Q: What surface of the target does this minibinder cover?

A: It covers a patch of helices and loops on adenylyl-sulfate kinase, where hydrophobic side chains lie among charged ones. Structures and outcomes alike come from computation, not from an assay.

Q: The target sequence is: MLVSLSGLPGVGKTTLARKLAALTPAVHLRVDSVETALKRSILCIHPAEDAGYLALAAIAEDNLLLGLDVIADTVNPVGVSRELWTKTASNGAAHLLNVEVICSDKALHRKRVETRVSDINGLVVPNWHKVSKRTFEPWQCDRLIVDTALNSVDECAIMIAKEMDRLRFVAQ

The starting binder is: GEREELTRKVEALTRAVEEAAKNPLTQKQAVFFLEEVTRLRFKAVELGDRENAEILREVRRMVYEGYAEPDPDYNIFQ

Structure prediction before any mutation:
């Protein structure tokens, strides 16, 4: 199964993805890790544009074809990126679960963005102005919504894992 | 077939970007054009259409250069 995360910086996606990956277990694919490596490479690729997403999609497909669960940990803000994950799941012969991760408490979200320290050497985290102004297209299709303002990240991970189990049972 | 349809779409997108970029592009225009460039480039690569894939790289450059608020870190995916 491919779990496609979607959410603005600072909503808690990566913490949630790590907990979910440990729980299922699943392969955690984080686009920030790949794009930071591309920037630091001798090719000095920055901005990465679609390159990190394409690299993640290729790795995801390989793991899905082995029967492993995969979590795509990206902002996933536009239609073309969401279409990429749909195609990736199809190519991997796997079900797709889209999960939108939000933080409905705007003051809490802003505080998280403003106090965030990256665990990736060389990653520059966006400030609140960039986060609040970036394009994030409204979702037009089915997805699971989890709200890190209303539930702990552990609770959100359990909600996602239950939905994954439900989709596997229904498909059988 | 699919290559001919792709070529028509690439030509139409190129003309639309050229016309819009006569004035500085807004963020909404830039995002719209970059999504279309990316979508068509995925198709070009899938079909092995190197000519259209290269044209789409140039169209992307035109969008970045025409954007009214340039940001060297700008990325529609982040």
């Amino acid at each position: 199964m491919l779990v496609s995360l979607s959410g603005l910086p600072g909503v808690g996606k990566t913490t949630l993805a790590r907990k979910l990956a440990a729980l299922t277990p699943a392969v955690h694919l984080r686009v920030d890790s790949v794009e930071t490596a591309l920037k630091r490479s001798i090719l000095c690729i920055h901005p990465a544009e679609d390159a990190g997403y394409l690299a993640l999609a290729a790795i995801a497909e390989d793991n899905l074809l082995l029967g492993l669960d995969v979590i795509a940990d990206t902002v996933n803000p536009v239609g073309v990126s969401r279409e990429l994950w749909t195609k990736t799941a199809s190519n991997g012969a796997a079900h797709l679960l889209n999960v939108e991760v939000i933080c409905s408490d705007k003051a809490l979200h802003r505080k998280r963005v403003e106090t965030r320290v990256s665990d990736i050497n060389g990653l520059v985290v966006p400030n609140w102005h960039k986060v609040s102004k970036r394009t994030f297209e409204p979702w037009q299709c089915d997805r699971l919504i989890v709200d890190t303002a209303l539930n702990s990240v552990d609770e959100c991970a359990i909600m996602i894992a239950k939905e994954m189990d439900r989709l596997r049972f229904v498909a059988q | 077939g699919e290559r001919e349809e792709l070529t028509r779409k690439v030509e139409a997108l190129t003309r639309a970007v050229e016309e819009a970029a006569k004035n500085p592009l807004t963020q909404k225009q830039a995002v719209f054009f970059l999504e279309e460039v990316t979508r068509l480039r995925f198709k070009a690569v899938e079909l092995g259409d190197r000519e259209n894939a290269e044209i789409l790289r140039e169209v992307r450059r035109m969008v970045y250069e025409g954007y009214a608020e340039p940001d060297p870190d700008y990325n529609i995916f982040q």

What does Glu35→Gln + Asp71→His do to the binder?

A: Glu35, in helix 2, rests against target Val78 and Val80, hydrogen-bonds to the backbone of target Gly79 and Val80, and lies near target Glu137. Asp71, in the C-terminal loop, forms a salt bridge with target Lys130. The modelled interface improves greatly, and this mutant becomes the working design. Gln35 keeps the packing and backbone bonds and adds a hydrogen bond to target Glu137, while His71 has no stable partner. Relief of repulsion between two acids is a likely reason, though neither change is tested alone.

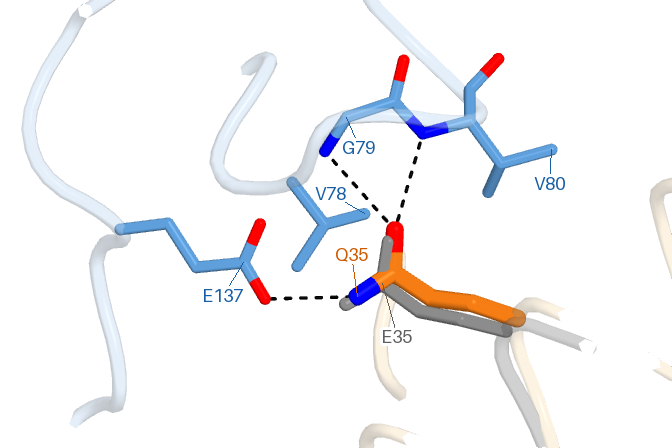
Glu35→Gln, with the old side chain gray, the new one orange, and target Val78, Gly79, Val80 and Glu137 blue. Here and below, any dashes link polar atoms that lie close in one sampled model; the discussion ignores those that don't recur across predictions.

Q: What about Phe42→Tyr + Ile76→Ala?

A: Phe42, in helix 2, lies against target Asp50, Leu54 and Val80; in the loop, the backbone of Ile76 hydrogen-bonds to target Arg134. The calculation strongly disfavors the pair. No reliable placement of the binder emerges, so contacts cannot explain why.

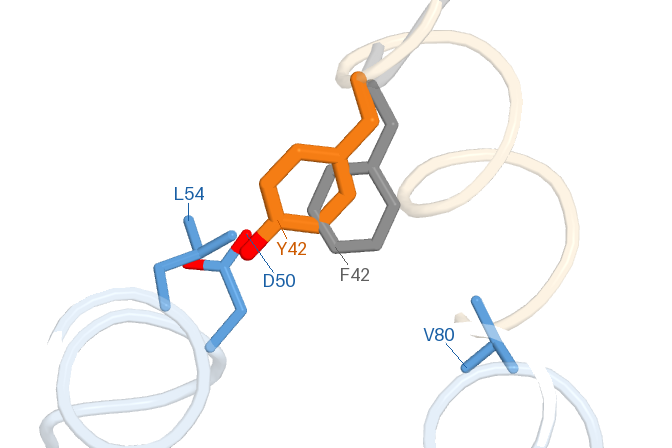
Phe42→Tyr overlaid on the working design's pose, near target Asp50, Leu54 and Val80.

Q: And Phe42→Tyr + Phe77→His?

A: Phe42 sits as before. Loop residue Phe77 nestles among target Glu49, Asp50, Tyr53, Val80 and Ser81, its backbone bonded to that tyrosine. The modelled interface deteriorates sharply, leaving the pose uncertain. Both changes add polarity, which may suit these packed sites poorly.

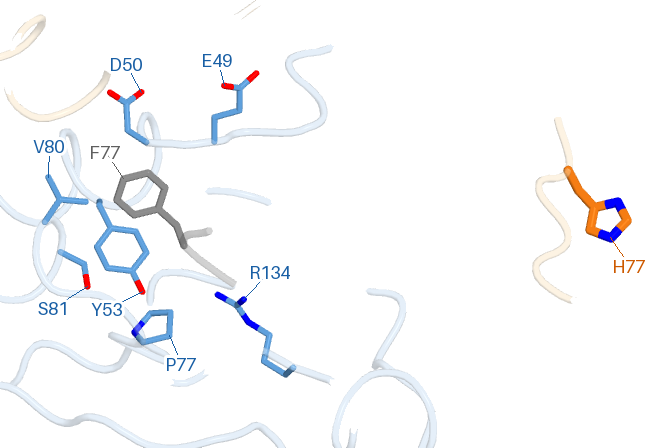
Phe77→His overlaid on the working design's pose, near target Glu49, Asp50, Tyr53 and Val80.

Q: How does Gln27→Tyr + Val31→Tyr fare?

A: Both helix 2 residues meet target Thr135, Gln27 by a hydrogen bond and Val31 by packing. This mutant is heavily disfavored. Tyr31 contacts target Val78 and Thr135, but Tyr27 only grazes the threonine, and binder Gln35 loses its packing against target Val80. Two large rings may crowd this edge.

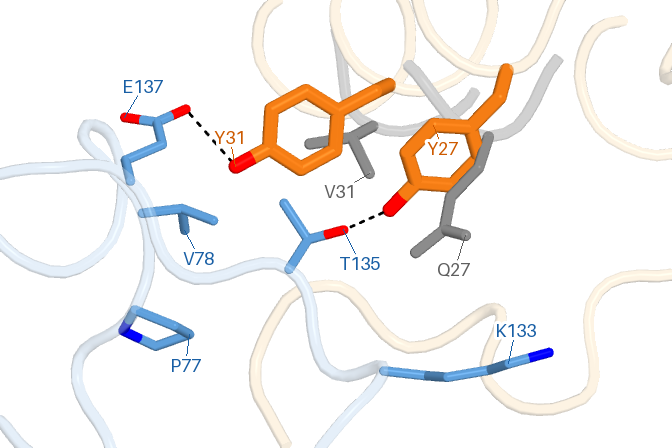
Gln27→Tyr + Val31→Tyr beside target Val78, Lys133 and Thr135.

Q: What happens with Ile76→Pro?

A: Ile76 offers its backbone to target Arg134. With proline, the modelled interface deteriorates greatly and has no dependable pose. Proline restricts the backbone and lacks an amide hydrogen, so it may distort the loop.

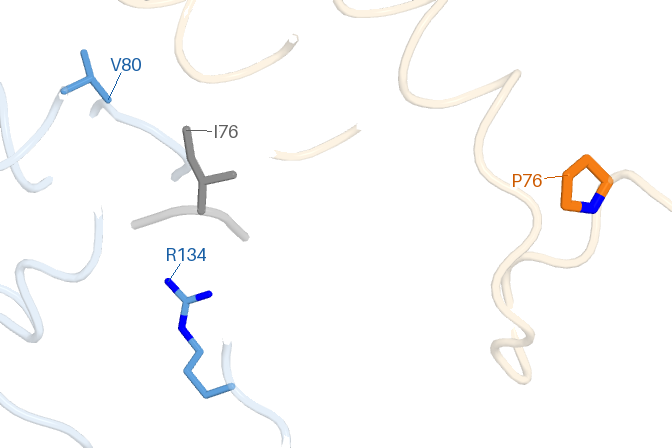
Ile76→Pro overlaid on the working design's pose, near target Val80 and Arg134.

Q: And Val31→Leu + Asn75→Arg?

A: Val31 touches target Thr135, while loop residue Asn75 leans on target Glu49 and bonds through its backbone to target Arg134. The calculation strongly disfavors this mutant. Its placement is too uncertain to implicate either larger side chain.

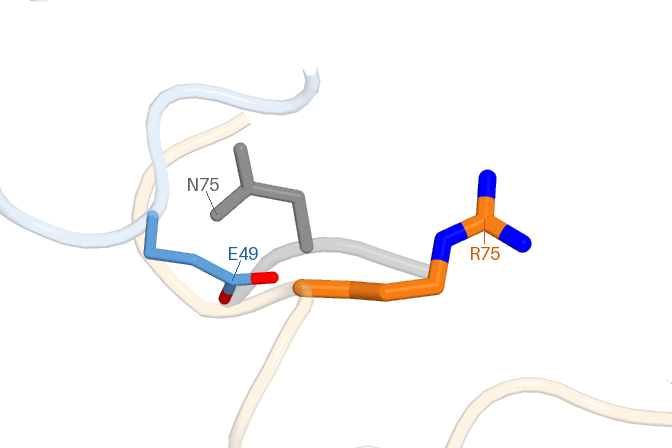
Asn75→Arg beside target Glu49.

Q: What does Phe42→Trp do?

A: Phe42 covers target Asp50, Leu54 and Val80. The modelled interface improves, and Trp42 joins the working design. It retains those contacts, reaches target Leu84 and hydrogen-bonds to target Asp50. The indole probably suits this site by pairing a broad hydrophobic face with a donor for the neighboring acid.

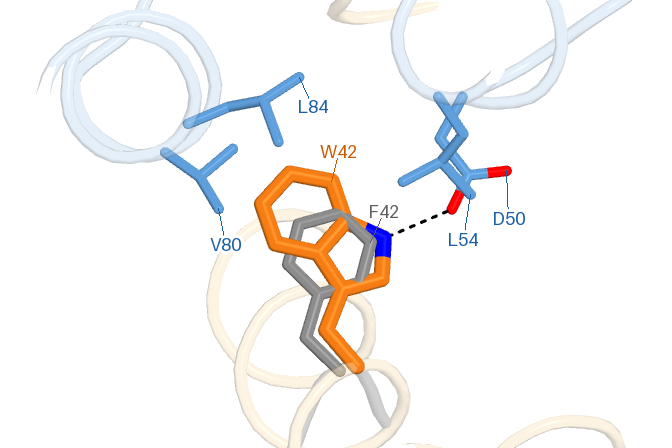
Phe42→Trp among target Asp50, Leu54, Val80 and Leu84.

Q: What about Thr38→Ile + Glu46→Asp?

A: In helix 2, Thr38 touches target Val80 and Glu46 forms a salt bridge with target Lys87. The modelled interface is essentially unchanged, so neither change is kept. Ile38 only brushes target Asp50 and Val80, and Asp46 loses the bridge, which may therefore matter little.

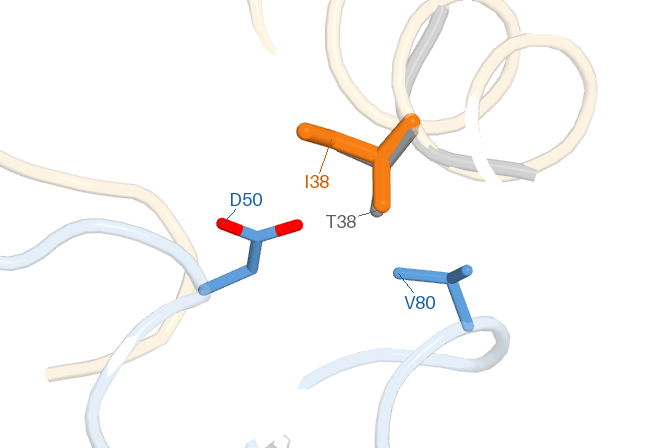
Thr38→Ile beside target Asp50 and Val80.

Q: And Arg15→Lys + Ala53→Met?

A: Neither Arg15 in helix 1 nor Ala53 in helix 3 has a lasting target contact. The calculation is indifferent, and the working design stands. The replacements also stay clear of the target, which probably explains it.

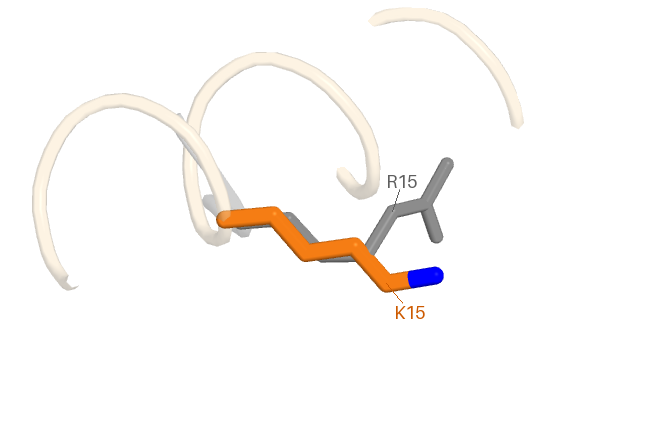
Arg15→Lys, with no target residue near enough to draw.

Q: How does Tyr64→Asn turn out?

A: Tyr64, in helix 3, rests on target Glu49 and hydrogen-bonds to it. The modelled interface holds about level, and the change is not adopted. Asn64 makes neither contact, suggesting both are dispensable.

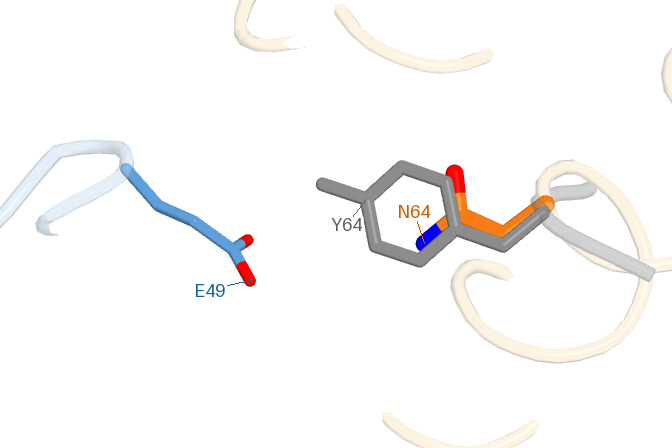
Tyr64→Asn beside target Glu49.

Q: What about Trp42→Arg + Glu46→Asp?

A: Trp42 spans target Asp50, Leu54, Val80 and Leu84, and Glu46 pairs with target Lys87. The modelled interface deteriorates. Asp46 keeps its bridge here. Arg42 forms one with target Asp50, bonds to the backbone of target Val80 and touches target Leu84, but gives up packing against target Leu54 and Val80. Charge pairing seems a poor substitute for that hydrophobic cover.

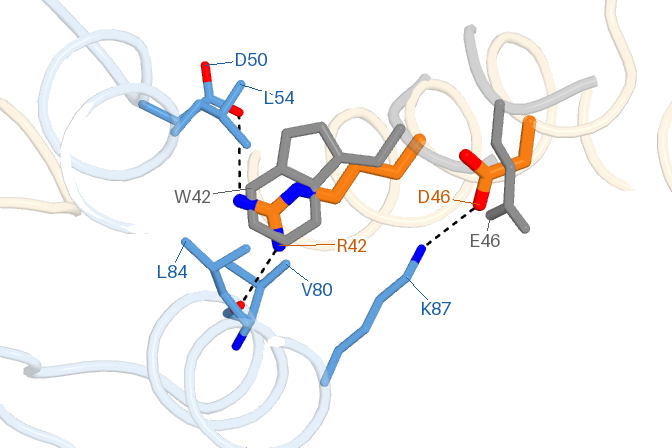
Trp42→Arg + Glu46→Asp with target Asp50, Leu54, Val80, Leu84 and Lys87.

Q: And Glu46→Asp + Tyr74→Phe?

A: Glu46 pairs with target Lys87, while Tyr74, in the loop, has no regular target partner. The calculation favors this mutant, and both changes enter the working design. Phe74 just grazes target Pro47, Asp46 loses the bridge, and binder Asn75 and Ile76 lose their backbone bonds to target Arg134. These contacts do not explain the gain.

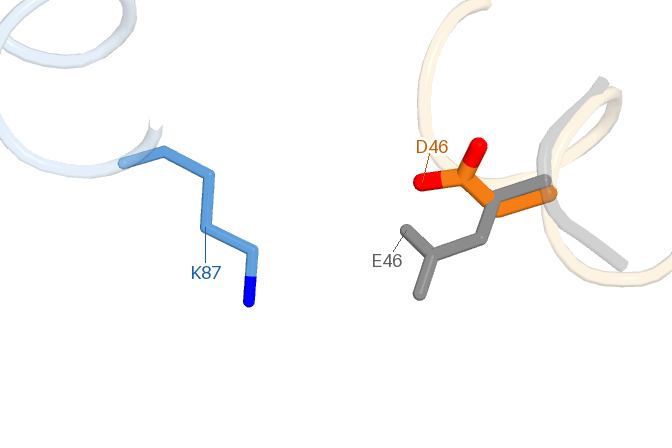
Glu46→Asp near target Lys87.

Q: What does Arg39→Gln + Arg60→Gln do?

A: Arg39, in helix 2, lies across target Val80 and forms a salt bridge with target Glu83; Arg60, in helix 3, forms one with target Glu49. The modelled interface deteriorates. Both glutamines make only glancing contact, so the lost charge pairs are the likely cost, in unknown shares.

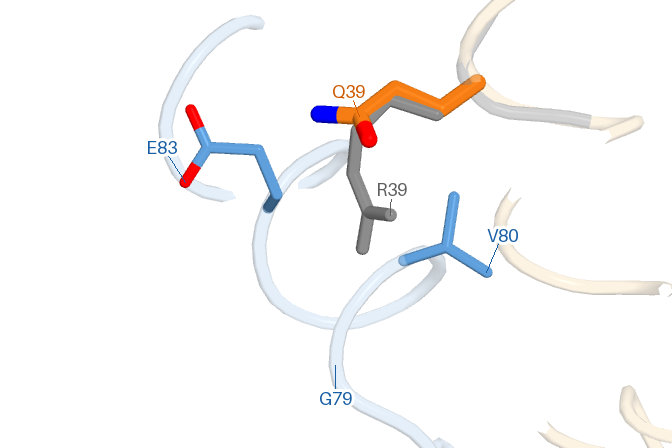
Arg39→Gln beside target Gly79, Val80 and Glu83.

Q: How about His71→Tyr + Ile76→His?

A: His71 has no firm target contact, and Ile76 now only skims target Pro77 and Val78. The pair is disfavored by the calculation. Tyr71 remains free, and His76 lightly meets those two residues and target Glu49, leaving no clear cause.

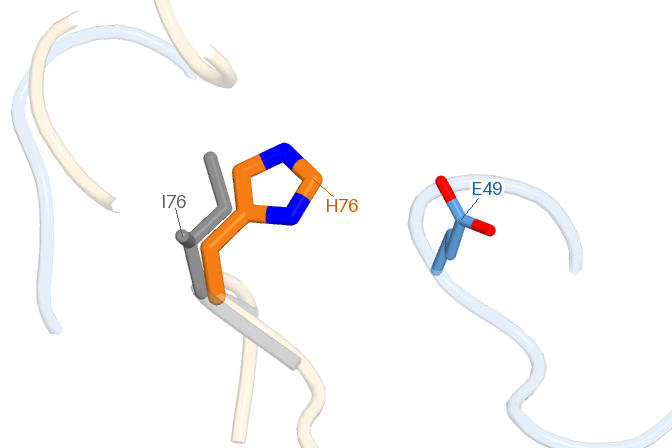
Ile76→His near target Glu49.

Q: And Arg60→Tyr + Phe77→His?

A: Arg60 pairs with target Glu49, and Phe77 fills its niche between target Tyr53 and Val80. A large deterioration of the modelled interface follows. Tyr60 trades the salt bridge for a hydrogen bond and packing. His77 keeps target Glu49, Asp50 and Tyr53 but loses target Val80 and Ser81. Either loss could contribute.

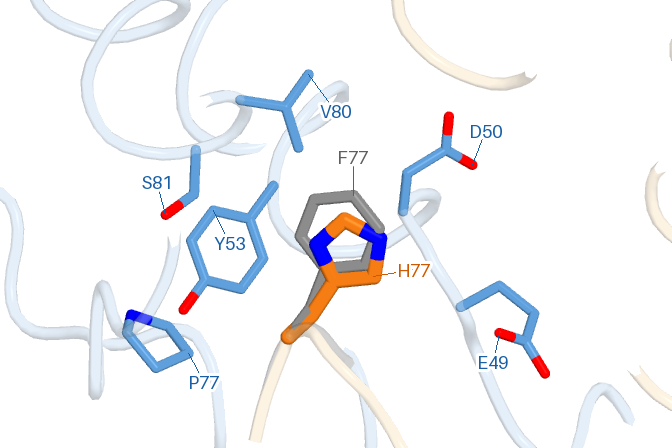
Phe77→His with target Glu49, Asp50, Tyr53, Val80 and Ser81.

Q: What happens with Asn75→Val?

A: Asn75 now sits lightly against target Pro47, Ala48 and Glu49. The calculation disfavors valine. It packs against target Pro47, but its branched side chain may fit the loop's shape less well.

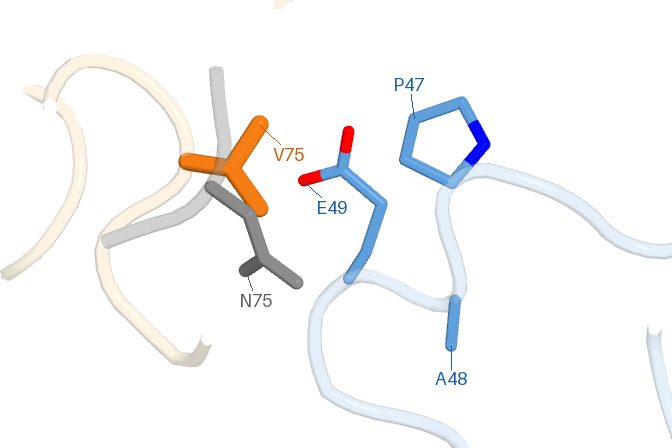
Asn75→Val beside target Pro47, Ala48 and Glu49.

Q: And Asn75→Phe?

A: Asn75 starts from the same light contacts. The modelled interface deteriorates here too. Phe75 settles on target Pro47, and binder Ile76 on target Val78. Since both hydrophobic replacements add packing yet fare worse, asparagine's polarity or backbone preferences may count for more.

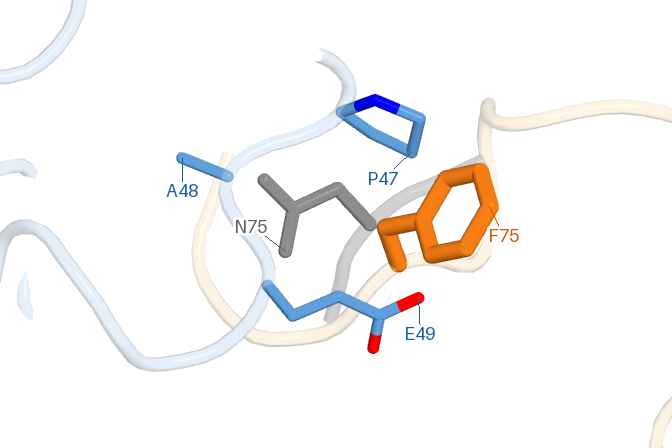
Asn75→Phe beside target Pro47, Ala48 and Glu49.

Q: What about Arg60→Glu + Phe77→His?

A: Arg60 bridges to target Glu49, which Phe77 also touches from its niche. This mutant is strongly disfavored, with no trustworthy pose. Glu60 might repel that acid, but every mutant carrying His77 fares far worse, so charge reversal cannot be singled out.

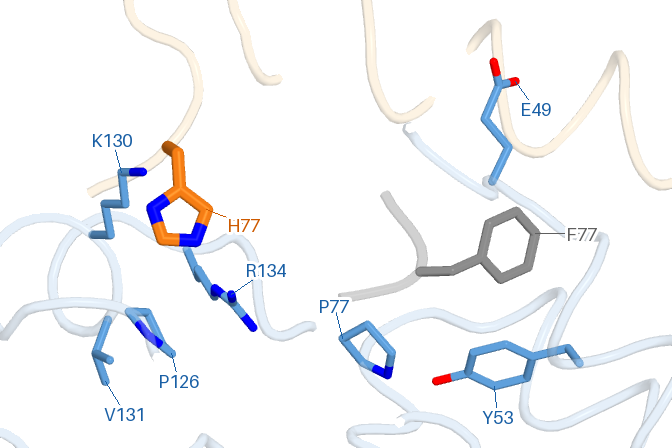
Phe77→His overlaid on the working design's pose, with target Glu49, Tyr53, Pro77 and Arg134.

Q: Which design ranks highest overall?

A: It carries Glu35→Gln + Phe42→Trp + Glu46→Asp + Asp71→His + Tyr74→Phe. Its interface is confidently predicted and greatly favored over the start.

Its sequence is: GEREELTRKVEALTRAVEEAAKNPLTQKQAVFFLQEVTRLRWKAVDLGDRENAEILREVRRMVYEGYAEPHPDFNIFQ

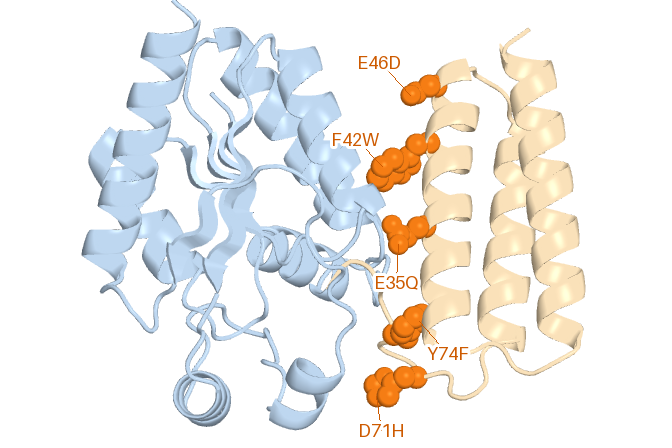
The final complex, with the target pale blue, the binder pale orange and the changed side chains as orange spheres.

Q: What does this target want from a binder?

A: The predictions favor a helix covering target Val78, Val80 and the nearby leucines. The clearest preference is tryptophan at binder position 42, combining hydrophobic packing with a hydrogen bond to target Asp50. Paired changes suggest a neutral amide at 35 beside target Glu137, arginines at 39 and 60 facing target Glu83 and Glu49, and phenylalanine at 77 between target Tyr53 and Val80. The contacts of binder positions 46 and 64 appear expendable.

In the binder, the predictions argue against proline at 76 and against valine or phenylalanine in place of Asn75. With less certainty, because these changes come only in pairs, they also disfavor tyrosines at 27 and 31, tyrosine or arginine at 42, and histidine at 77.